Mutating a minibinder against a Bacillota thioredoxin family protein

The surface this binder covers, on a thioredoxin family protein from unclassified Bacillota, is mostly loops and the adjoining ends of helices. The binder is a helical protein of 94 residues.

Target sequence: MKELKLFYLPFCPYCNKAKDYLDELMKDDRYSSISIRWIHEGKEKELADAHDYYLVPTFYDGDKKLHEGAVNKSQVRNILDSLIKI

Starting binder sequence: GPPSFAEFLRNPEALYYQNRRLFRRMAEGADPEPLRAAARRVFAQFVEPGLAENVSEEEFVALLLEPPFRGLSEEEFERRAMEKMQELIDLVLR

In silico complex, binder last:
Amino acid sequence: MKELKLFYLPFCPYCNKAKDYLDELMKDDRYSSISIRWIHEGKEKELADAHDYYLVPTFYDGDKKLHEGAVNKSQVRNILDSLIKI
Amino acid sequence: GPPSFAEFLRNPEALYYQNRRLFRRMAEGADPEPLRAAARRVFAQFVEPGLAENVSEEEFVALLLEPPFRGLSEEEFERRAMEKMQELIDLVLR
Repeated sequence: MKELKLFYLPFCPYCNKAKDYLDELMKDDRYSSISIRWIHEGKEKELADAHDYYLVPTFYDGDKKLHEGAVNKSQVRNILDSLIKI
Repeated sequence: GPPSFAEFLRNPEALYYQNRRLFRRMAEGADPEPLRAAARRVFAQFVEPGLAENVSEEEFVALLLEPPFRGLSEEEFERRAMEKMQELIDLVLR
């Protein structure tokens, strides 16, 4: 099981876009081993401060930043693909 | 469906939430190079939909990062950051 960490804030437009893209893309069974951990950067301030990012949404695999800031569907797909390769 | 990015550009509060951490890092005295790199990513969000024709990257980055926030209460920080987003929207759309 691979965990994708996603730092966000409510009412952030590209965070909402990321959620919509993930909801659609995750219907594909090839991504069934991925779980998404949504981390509210305001409520989990200490955890967010331990990561070196400036914009939301931001995607991490463990401590490795995969993408920071505005995102389109192709970029989200590429992120998911990177998590399922060996 | 979700509103277009042009619709979000008329809502500085929405843009504030996208960029809040950049402003927080700036207020905490973050290094200039990472701040400028983040500011350039913010500018790129306007370039992709064709909305940056009236502003250079240099002008946009300077407006976003200067003057740095200092000594603000939490409420004042939020208000000032939203004002900055409106200033950037005005710059881009003029």

One target patch, around Pro13 and Tyr14, meets binder Phe5, Phe8, Gln18 and Gln45. Another, from Ala48 to Leu55, meets binder helices 2 and 3. All structures and effects on binding here are computed, not measured in a laboratory. Each mutant is built on and compared with the parent sequence, the best design up to that point.

1. What Leu22Ile is predicted to do to binding is weaken it. Binder Leu22, in helix 2, rests against target Leu55 and makes a main-chain hydrogen bond with target Tyr54. Isoleucine touches both but loses the bond, perhaps because it branches so close to the backbone.

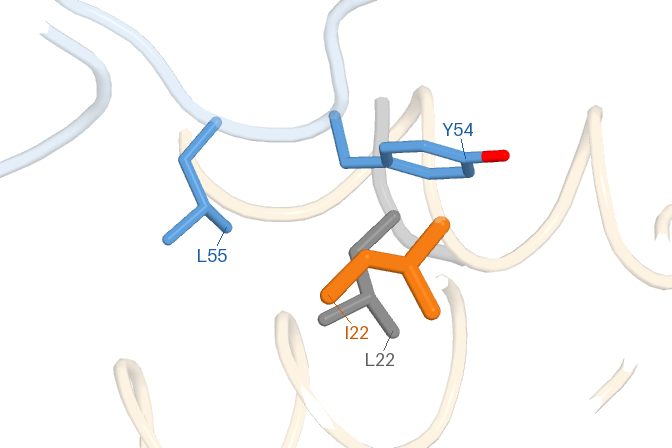
Leu22Ile beside target Tyr54 and Leu55, with the old side chain gray, the new one orange and target residues blue. The close-ups each come from a single predicted structure, whose polar contacts are dashed; the discussion ignores those that don't recur across predictions.

2. Following Arg21Tyr, the target should be bound about as well as by the parent sequence, according to the prediction. This helix 2 arginine lies against target Ala48, Tyr53 and Tyr54 and forms a salt bridge with Asp49. Tyrosine keeps that packing, reaches target Glu41 and hydrogen bonds to Asp49, which may offset the lost charge. The parent stays.

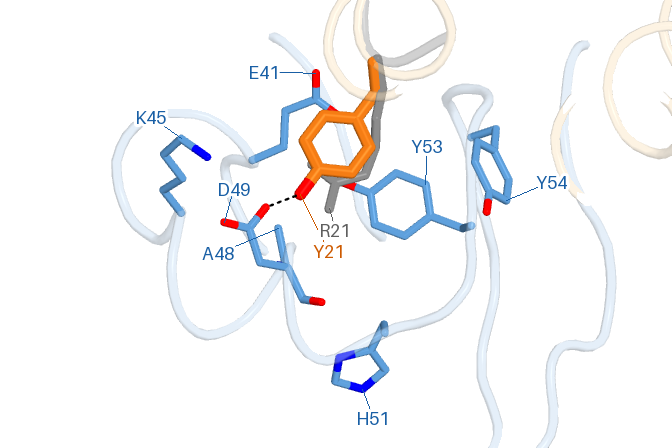
Arg21Tyr among target Glu41, Ala48, Asp49, Tyr53 and Tyr54.

3. The outcome of Phe5Tyr + Arg21Leu for engagement of the target is a large predicted loss. In the parent, Phe5 of helix 1 touches target Tyr14, and Arg21 pairs with target Asp49, which leucine cannot do. The mutant cannot be placed reliably, and neither mutation can be blamed alone.

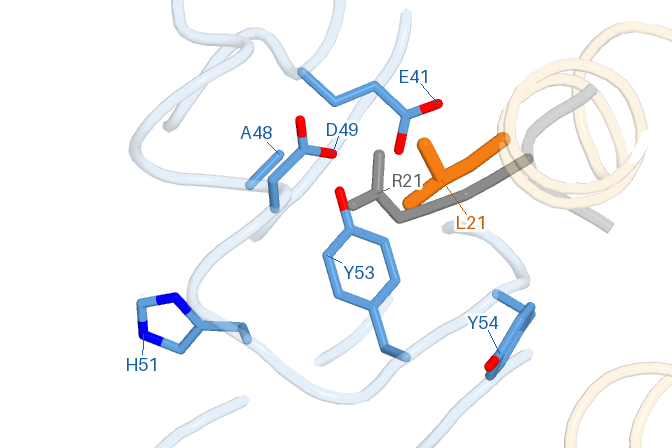
Arg21Leu with target Glu41, Asp49, Tyr53 and Tyr54.

4. With Ala38Ile, the modelled binder underperforms the parent sequence. The helix 3 alanine sits against target Tyr54, and isoleucine reaches Leu55 as well. However, the binder shifts, and its Gln18 loses packing with target Tyr14 and a main-chain bond to Val56. The site probably has little room for extra bulk.

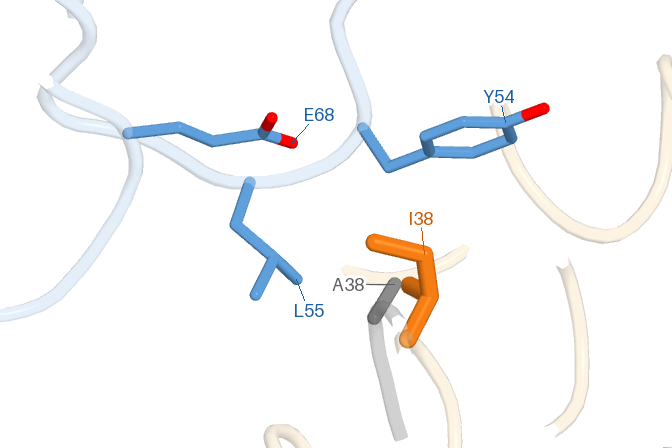
Ala38Ile with target Tyr54, Leu55 and Glu68.

5. Following Phe5Gln + Ala30Trp, this binder is predicted to bind more weakly. A polar amide replaces the ring that met target Tyr14, and a bulky indole replaces a loop alanine that only grazed target Tyr54. Either could be costly, but there is no dependable complex to inspect.

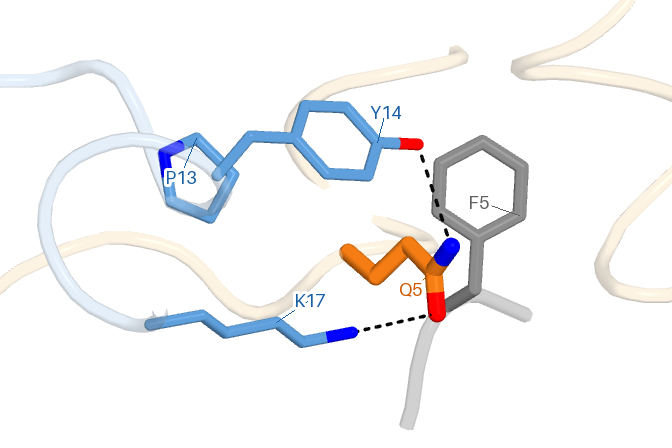
Phe5Gln with target Pro13, Tyr14 and Lys17.

6. The Leu22Arg change hurts predicted binding badly. The binder finds no convincing position on the target. Presumably a long, charged side chain is ill suited to the nonpolar contact that leucine made with target Leu55.

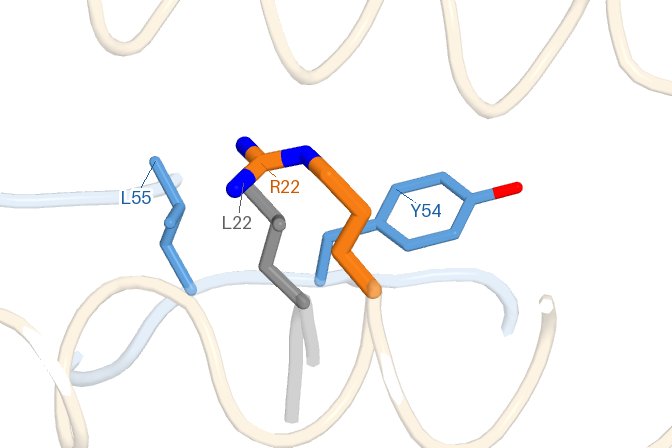
Leu22Arg beside target Tyr54 and Leu55.

7. What Arg25Asn + Arg41His does to modelled binding is weaken it greatly. Binder Arg25 hydrogen bonds to the backbone of target His51 and Tyr53 and leans on Tyr54, while binder Arg41 covers target Leu55. The shorter replacements may not reach these partners, though the mutant's placement is uncertain and the two effects cannot be separated.

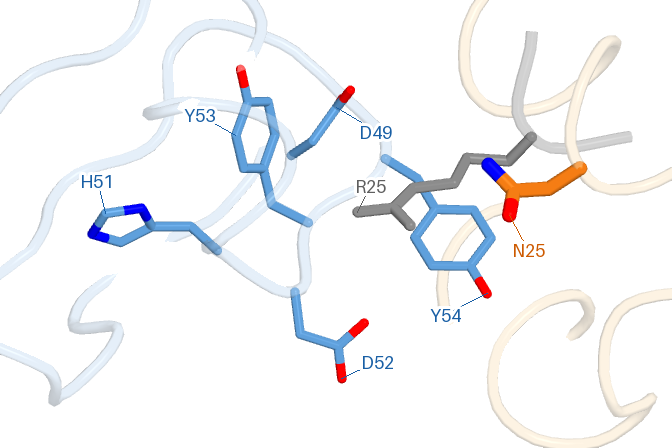
Arg25Asn with target Asp49, His51, Asp52, Tyr53 and Tyr54.

8. Following Glu48Asp, the target is expected to be bound better than by the parent sequence. Neither acid at this helix 3 position keeps a lasting contact with the target, so the contacts do not explain the gain. The mutation is carried forward.

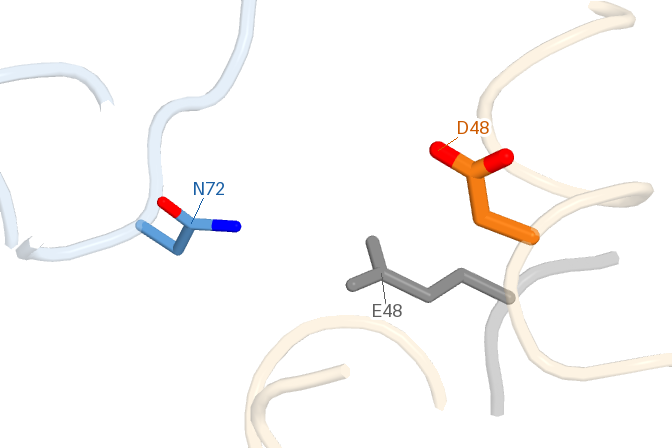
Binder Glu48Asp with target Asn72.

9. The computed outcome of Phe8Gln + Leu93Ala is an improvement. In the current parent, Phe8 of helix 1 spans target Pro13, Tyr14 and Lys17. Glutamine touches only Pro13, but binder Phe5 now extends to target Pro13 and Lys17, and binder Leu9 also meets Pro13. Position 93, in helix 5, has no stable contact before or after. Helix 1 may be seated better, though the credit belongs to the pair, and both are kept.

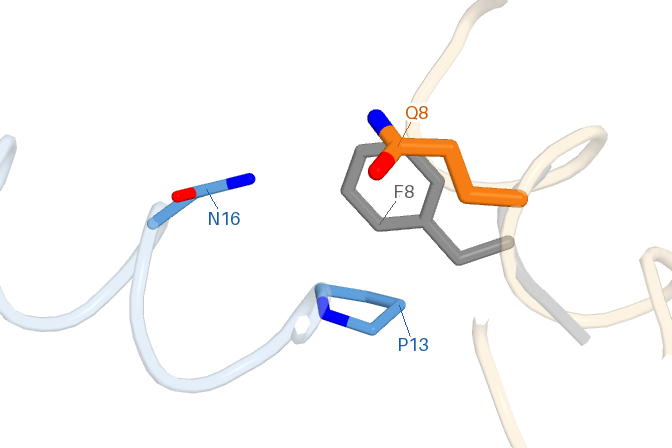
Phe8Gln with target Pro13 and Asn16, the old binder laid onto the new pose.

10. With Leu22Ile on this new background, the binder falls far short of the parent sequence in the prediction. The main-chain bond to target Tyr54 survives this time, but the contact with Leu55 goes, and binder Gln18 loses its hydrogen bonds to target Tyr14 and Val56. Leucine's shape seems to matter beyond its hydrophobicity.

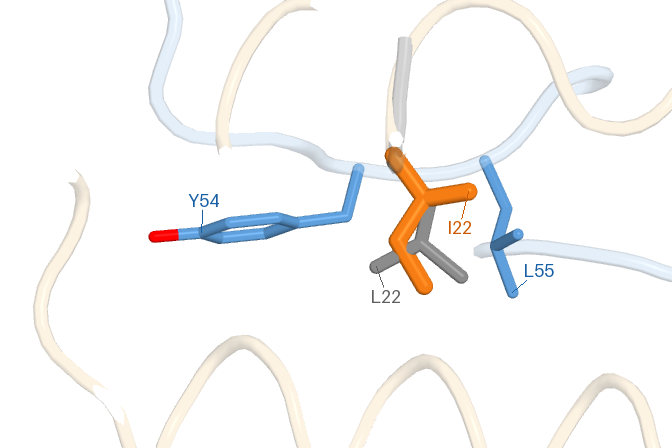
Leu22Ile with target Tyr54 and Leu55.

11. Following Arg21Lys + Val42Lys, the binder is expected to hold the target more weakly. Arg21 by now forms salt bridges with target Glu41 and Asp49, and lysine trades these for hydrogen bonds to the backbone of target Ala48, His51 and Tyr53. Lys42, in helix 3, keeps valine's contact with target Leu55 and bonds to the Tyr54 backbone. The binder moves, giving up some packing on target Pro13 and Lys17, which may outweigh the new bonds.

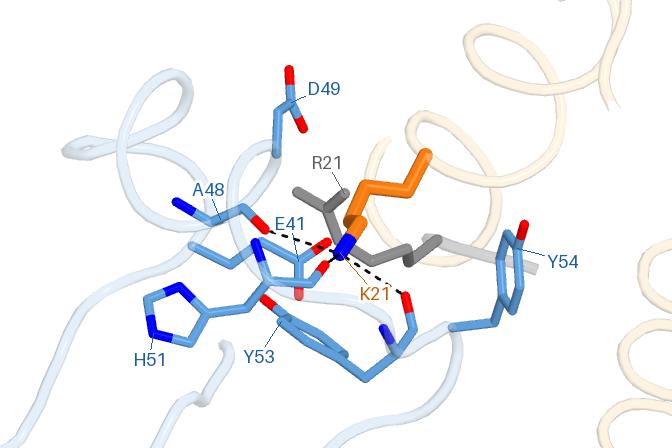
Arg21Lys among target Glu41, Ala48, Asp49, His51 and Tyr53.

12. The Arg24Glu change is roughly neutral for predicted binding. The helix 2 arginine has no regular partner, whereas glutamate forms a salt bridge with target Lys45. Such pairs often gain little when water competes for both charges, as it may here. The mutation is not kept.

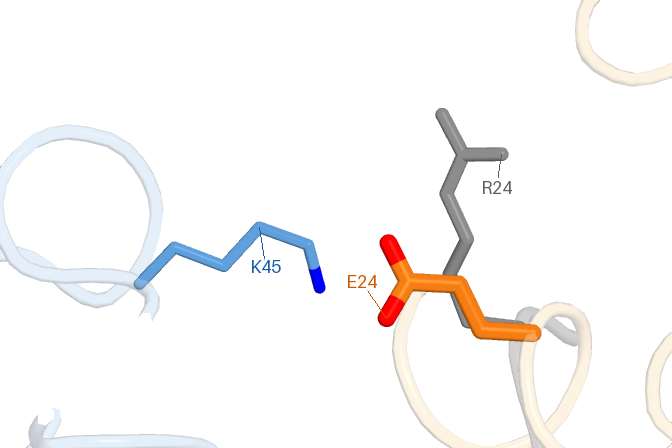
Arg24Glu with target Lys45.

13. What Leu22Glu does to computed binding is weaken it severely. No trustworthy complex emerges. As with arginine, the likely difficulty is a charge where leucine lay against target Leu55, and both signs have now fared poorly.

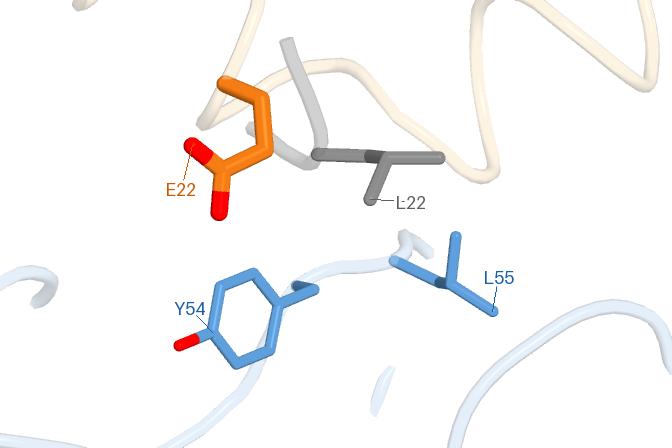
Leu22Glu beside target Tyr54 and Leu55.

14. Following Gln45Ala, the target is predicted to be bound about as well as before. This helix 3 glutamine touches target Tyr14 and Ala70. Alanine gives up Ala70 but stays against Tyr14 and hydrogen bonds to it through the binder backbone, suggesting that the amide is dispensable. The parent retains glutamine.

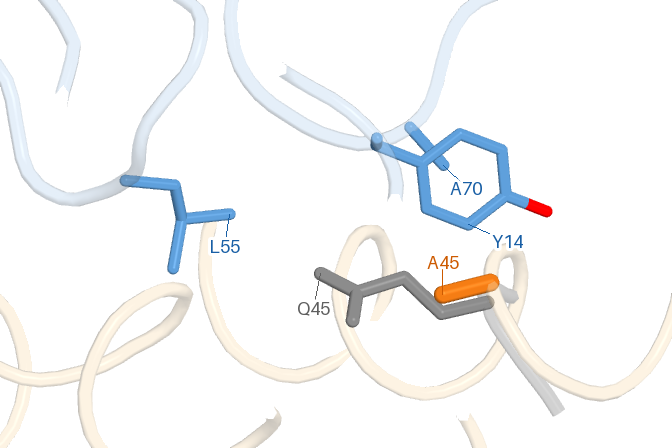
Gln45Ala with target Tyr14, Leu55 and Ala70.

15. The outcome of Arg20Ala + Gln45Pro for modelled engagement is a large loss. Alanine in helix 2 scarcely reaches target Leu9, where arginine rested. Proline keeps the contacts with target Tyr14 and Ala70, yet binder Gln18 loses its packing on target Pro13 and its bond to the Tyr14 backbone. Proline may distort helix 3, but removing Arg20 could also contribute.

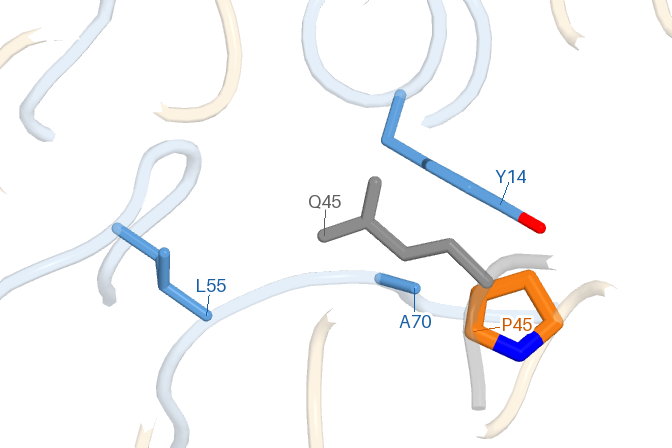
Gln45Pro with target Tyr14, Leu55 and Ala70.

16. With Phe5Tyr alone, the binder is predicted to underperform the parent sequence. Phenylalanine lies across target Pro13, Tyr14 and Lys17, whereas tyrosine moves to Ala70 and Val71, and binder Gln8 and Leu9 both leave target Pro13. The added hydroxyl appears to be poorly accommodated at the original site.

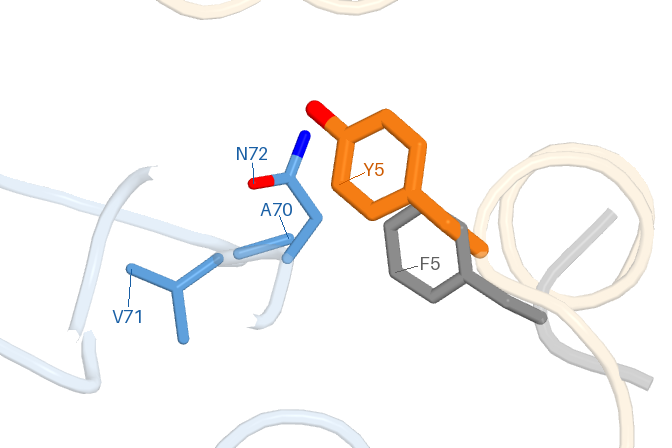
Phe5Tyr with target Ala70, Val71 and Asn72, the old binder laid onto the new pose.

17. Following Arg21Lys alone, the modelled binder binds about as strongly as before, and the parent stays. Lysine again exchanges the salt bridges for bonds to the backbone of target Ala48, His51 and Tyr53, while still lying against Tyr53 and Tyr54. Since mutant 11 has the same parent, its loss probably comes from Val42Lys, alone or in combination with Lys21.

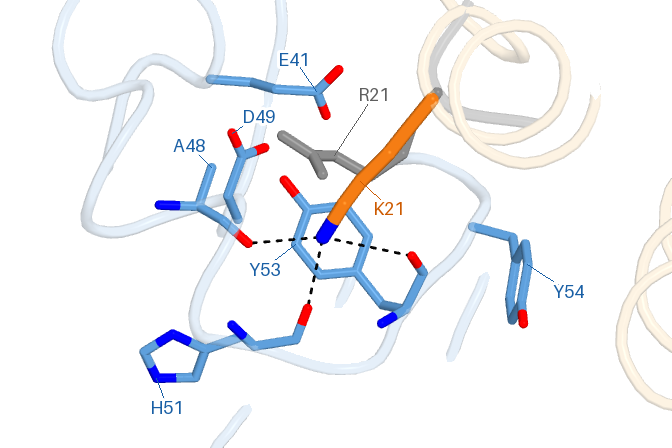
Arg21Lys with target Ala48, His51, Tyr53 and Tyr54.

18. The Pro34Asn + Ile89Leu change helps predicted binding. Proline in helix 3 simply rests on target Tyr54, while asparagine keeps that contact and adds a hydrogen bond. Binder Ala30 closes onto the same tyrosine, although binder Leu22 loses its contact with target Leu55 and binder Gln18 its bond to target Val56. Position 89, in helix 5, has no consistent target contact either way. The new bond is a plausible cause, but the mutations are tested only together, and both are kept.

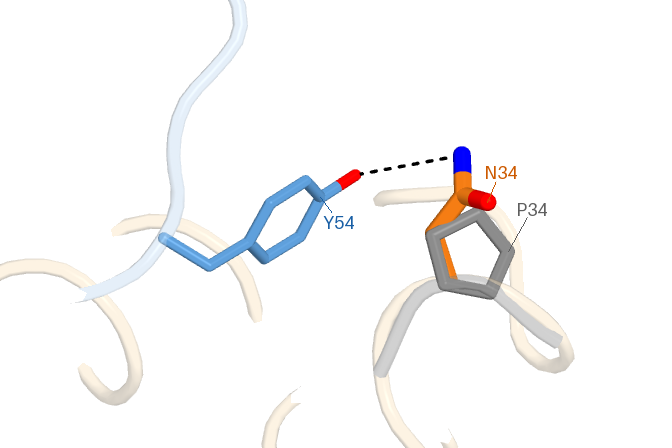
Pro34Asn beside target Tyr54.

19. What Gln8Tyr + Arg21Asn does to predicted binding is weaken it sharply. Tyr8 adds target Tyr14 to the existing Pro13 contact. Asn21 still touches target Tyr53 and Tyr54 and bonds to the Tyr53 backbone, but the salt bridges to Glu41 and Asp49 vanish, as does the bond from binder Asn34 to target Tyr54. A short, neutral residue may be inadequate at position 21, though Tyr8 could share the blame.

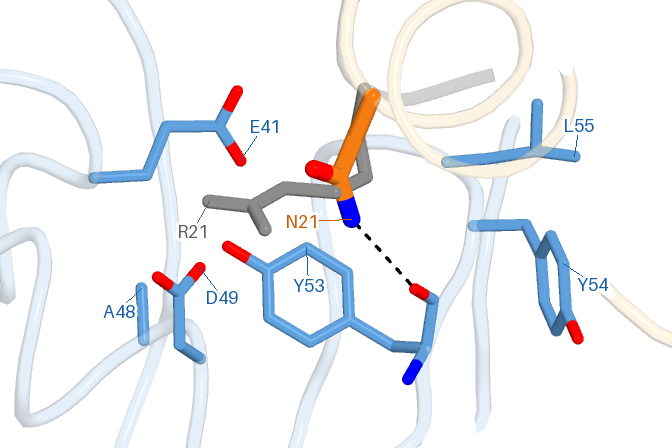
Arg21Asn among target Glu41, Asp49, Tyr53 and Tyr54.

The best design is mutant 18, which carries Phe8Gln + Pro34Asn + Glu48Asp + Ile89Leu + Leu93Ala. It is predicted to bind far better than the starting binder, and its interface is modelled with confidence.

Final binder sequence: GPPSFAEQLRNPEALYYQNRRLFRRMAEGADPENLRAAARRVFAQFVDPGLAENVSEEEFVALLLEPPFRGLSEEEFERRAMEKMQELLDLVAR

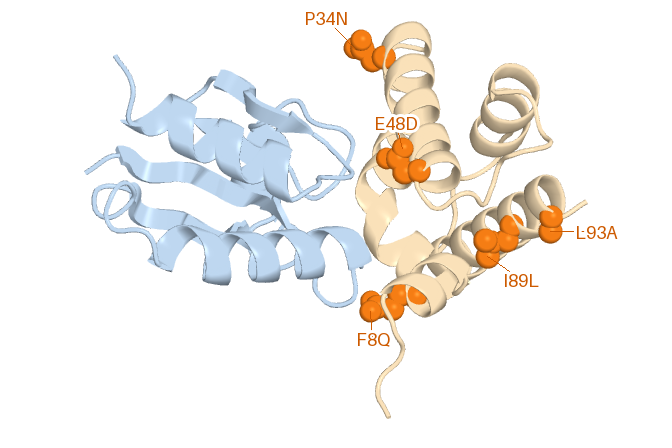
The whole final complex, with the target pale blue, the binder pale orange and side chains that differ from the start as orange spheres.

At target Pro13 and Tyr14, the predictions favor phenylalanine at binder position 5, supported by Gln8, Leu9 and Ala14. Binder Gln18 is never mutated, but it bonds to the target backbone here, and several weaker mutants disturb its contacts. Position 45 accepts glutamine or alanine.

Around target Tyr54 and Leu55, they favor leucine at binder position 22, a small residue at 38, and a long side chain able to pack and hydrogen bond at 21, where arginine, lysine and tyrosine all serve. The best design also has Arg25 bonding to the target loop's backbone, Asn34 bonding to target Tyr54 and Arg41 covering target Leu55, though these positions change only in paired mutations. Binder Asp48 helps for no visible reason.

The predictions argue against charge or isoleucine at binder position 22, added bulk at 38, tyrosine at 5 and probably lysine at 42. Proline at 45 and shorter side chains at 20, 21, 25 and 41 are suspect on the evidence of pairs alone. A new contact seems to be worth little if making it pulls the binder away from target Pro13 and Tyr14.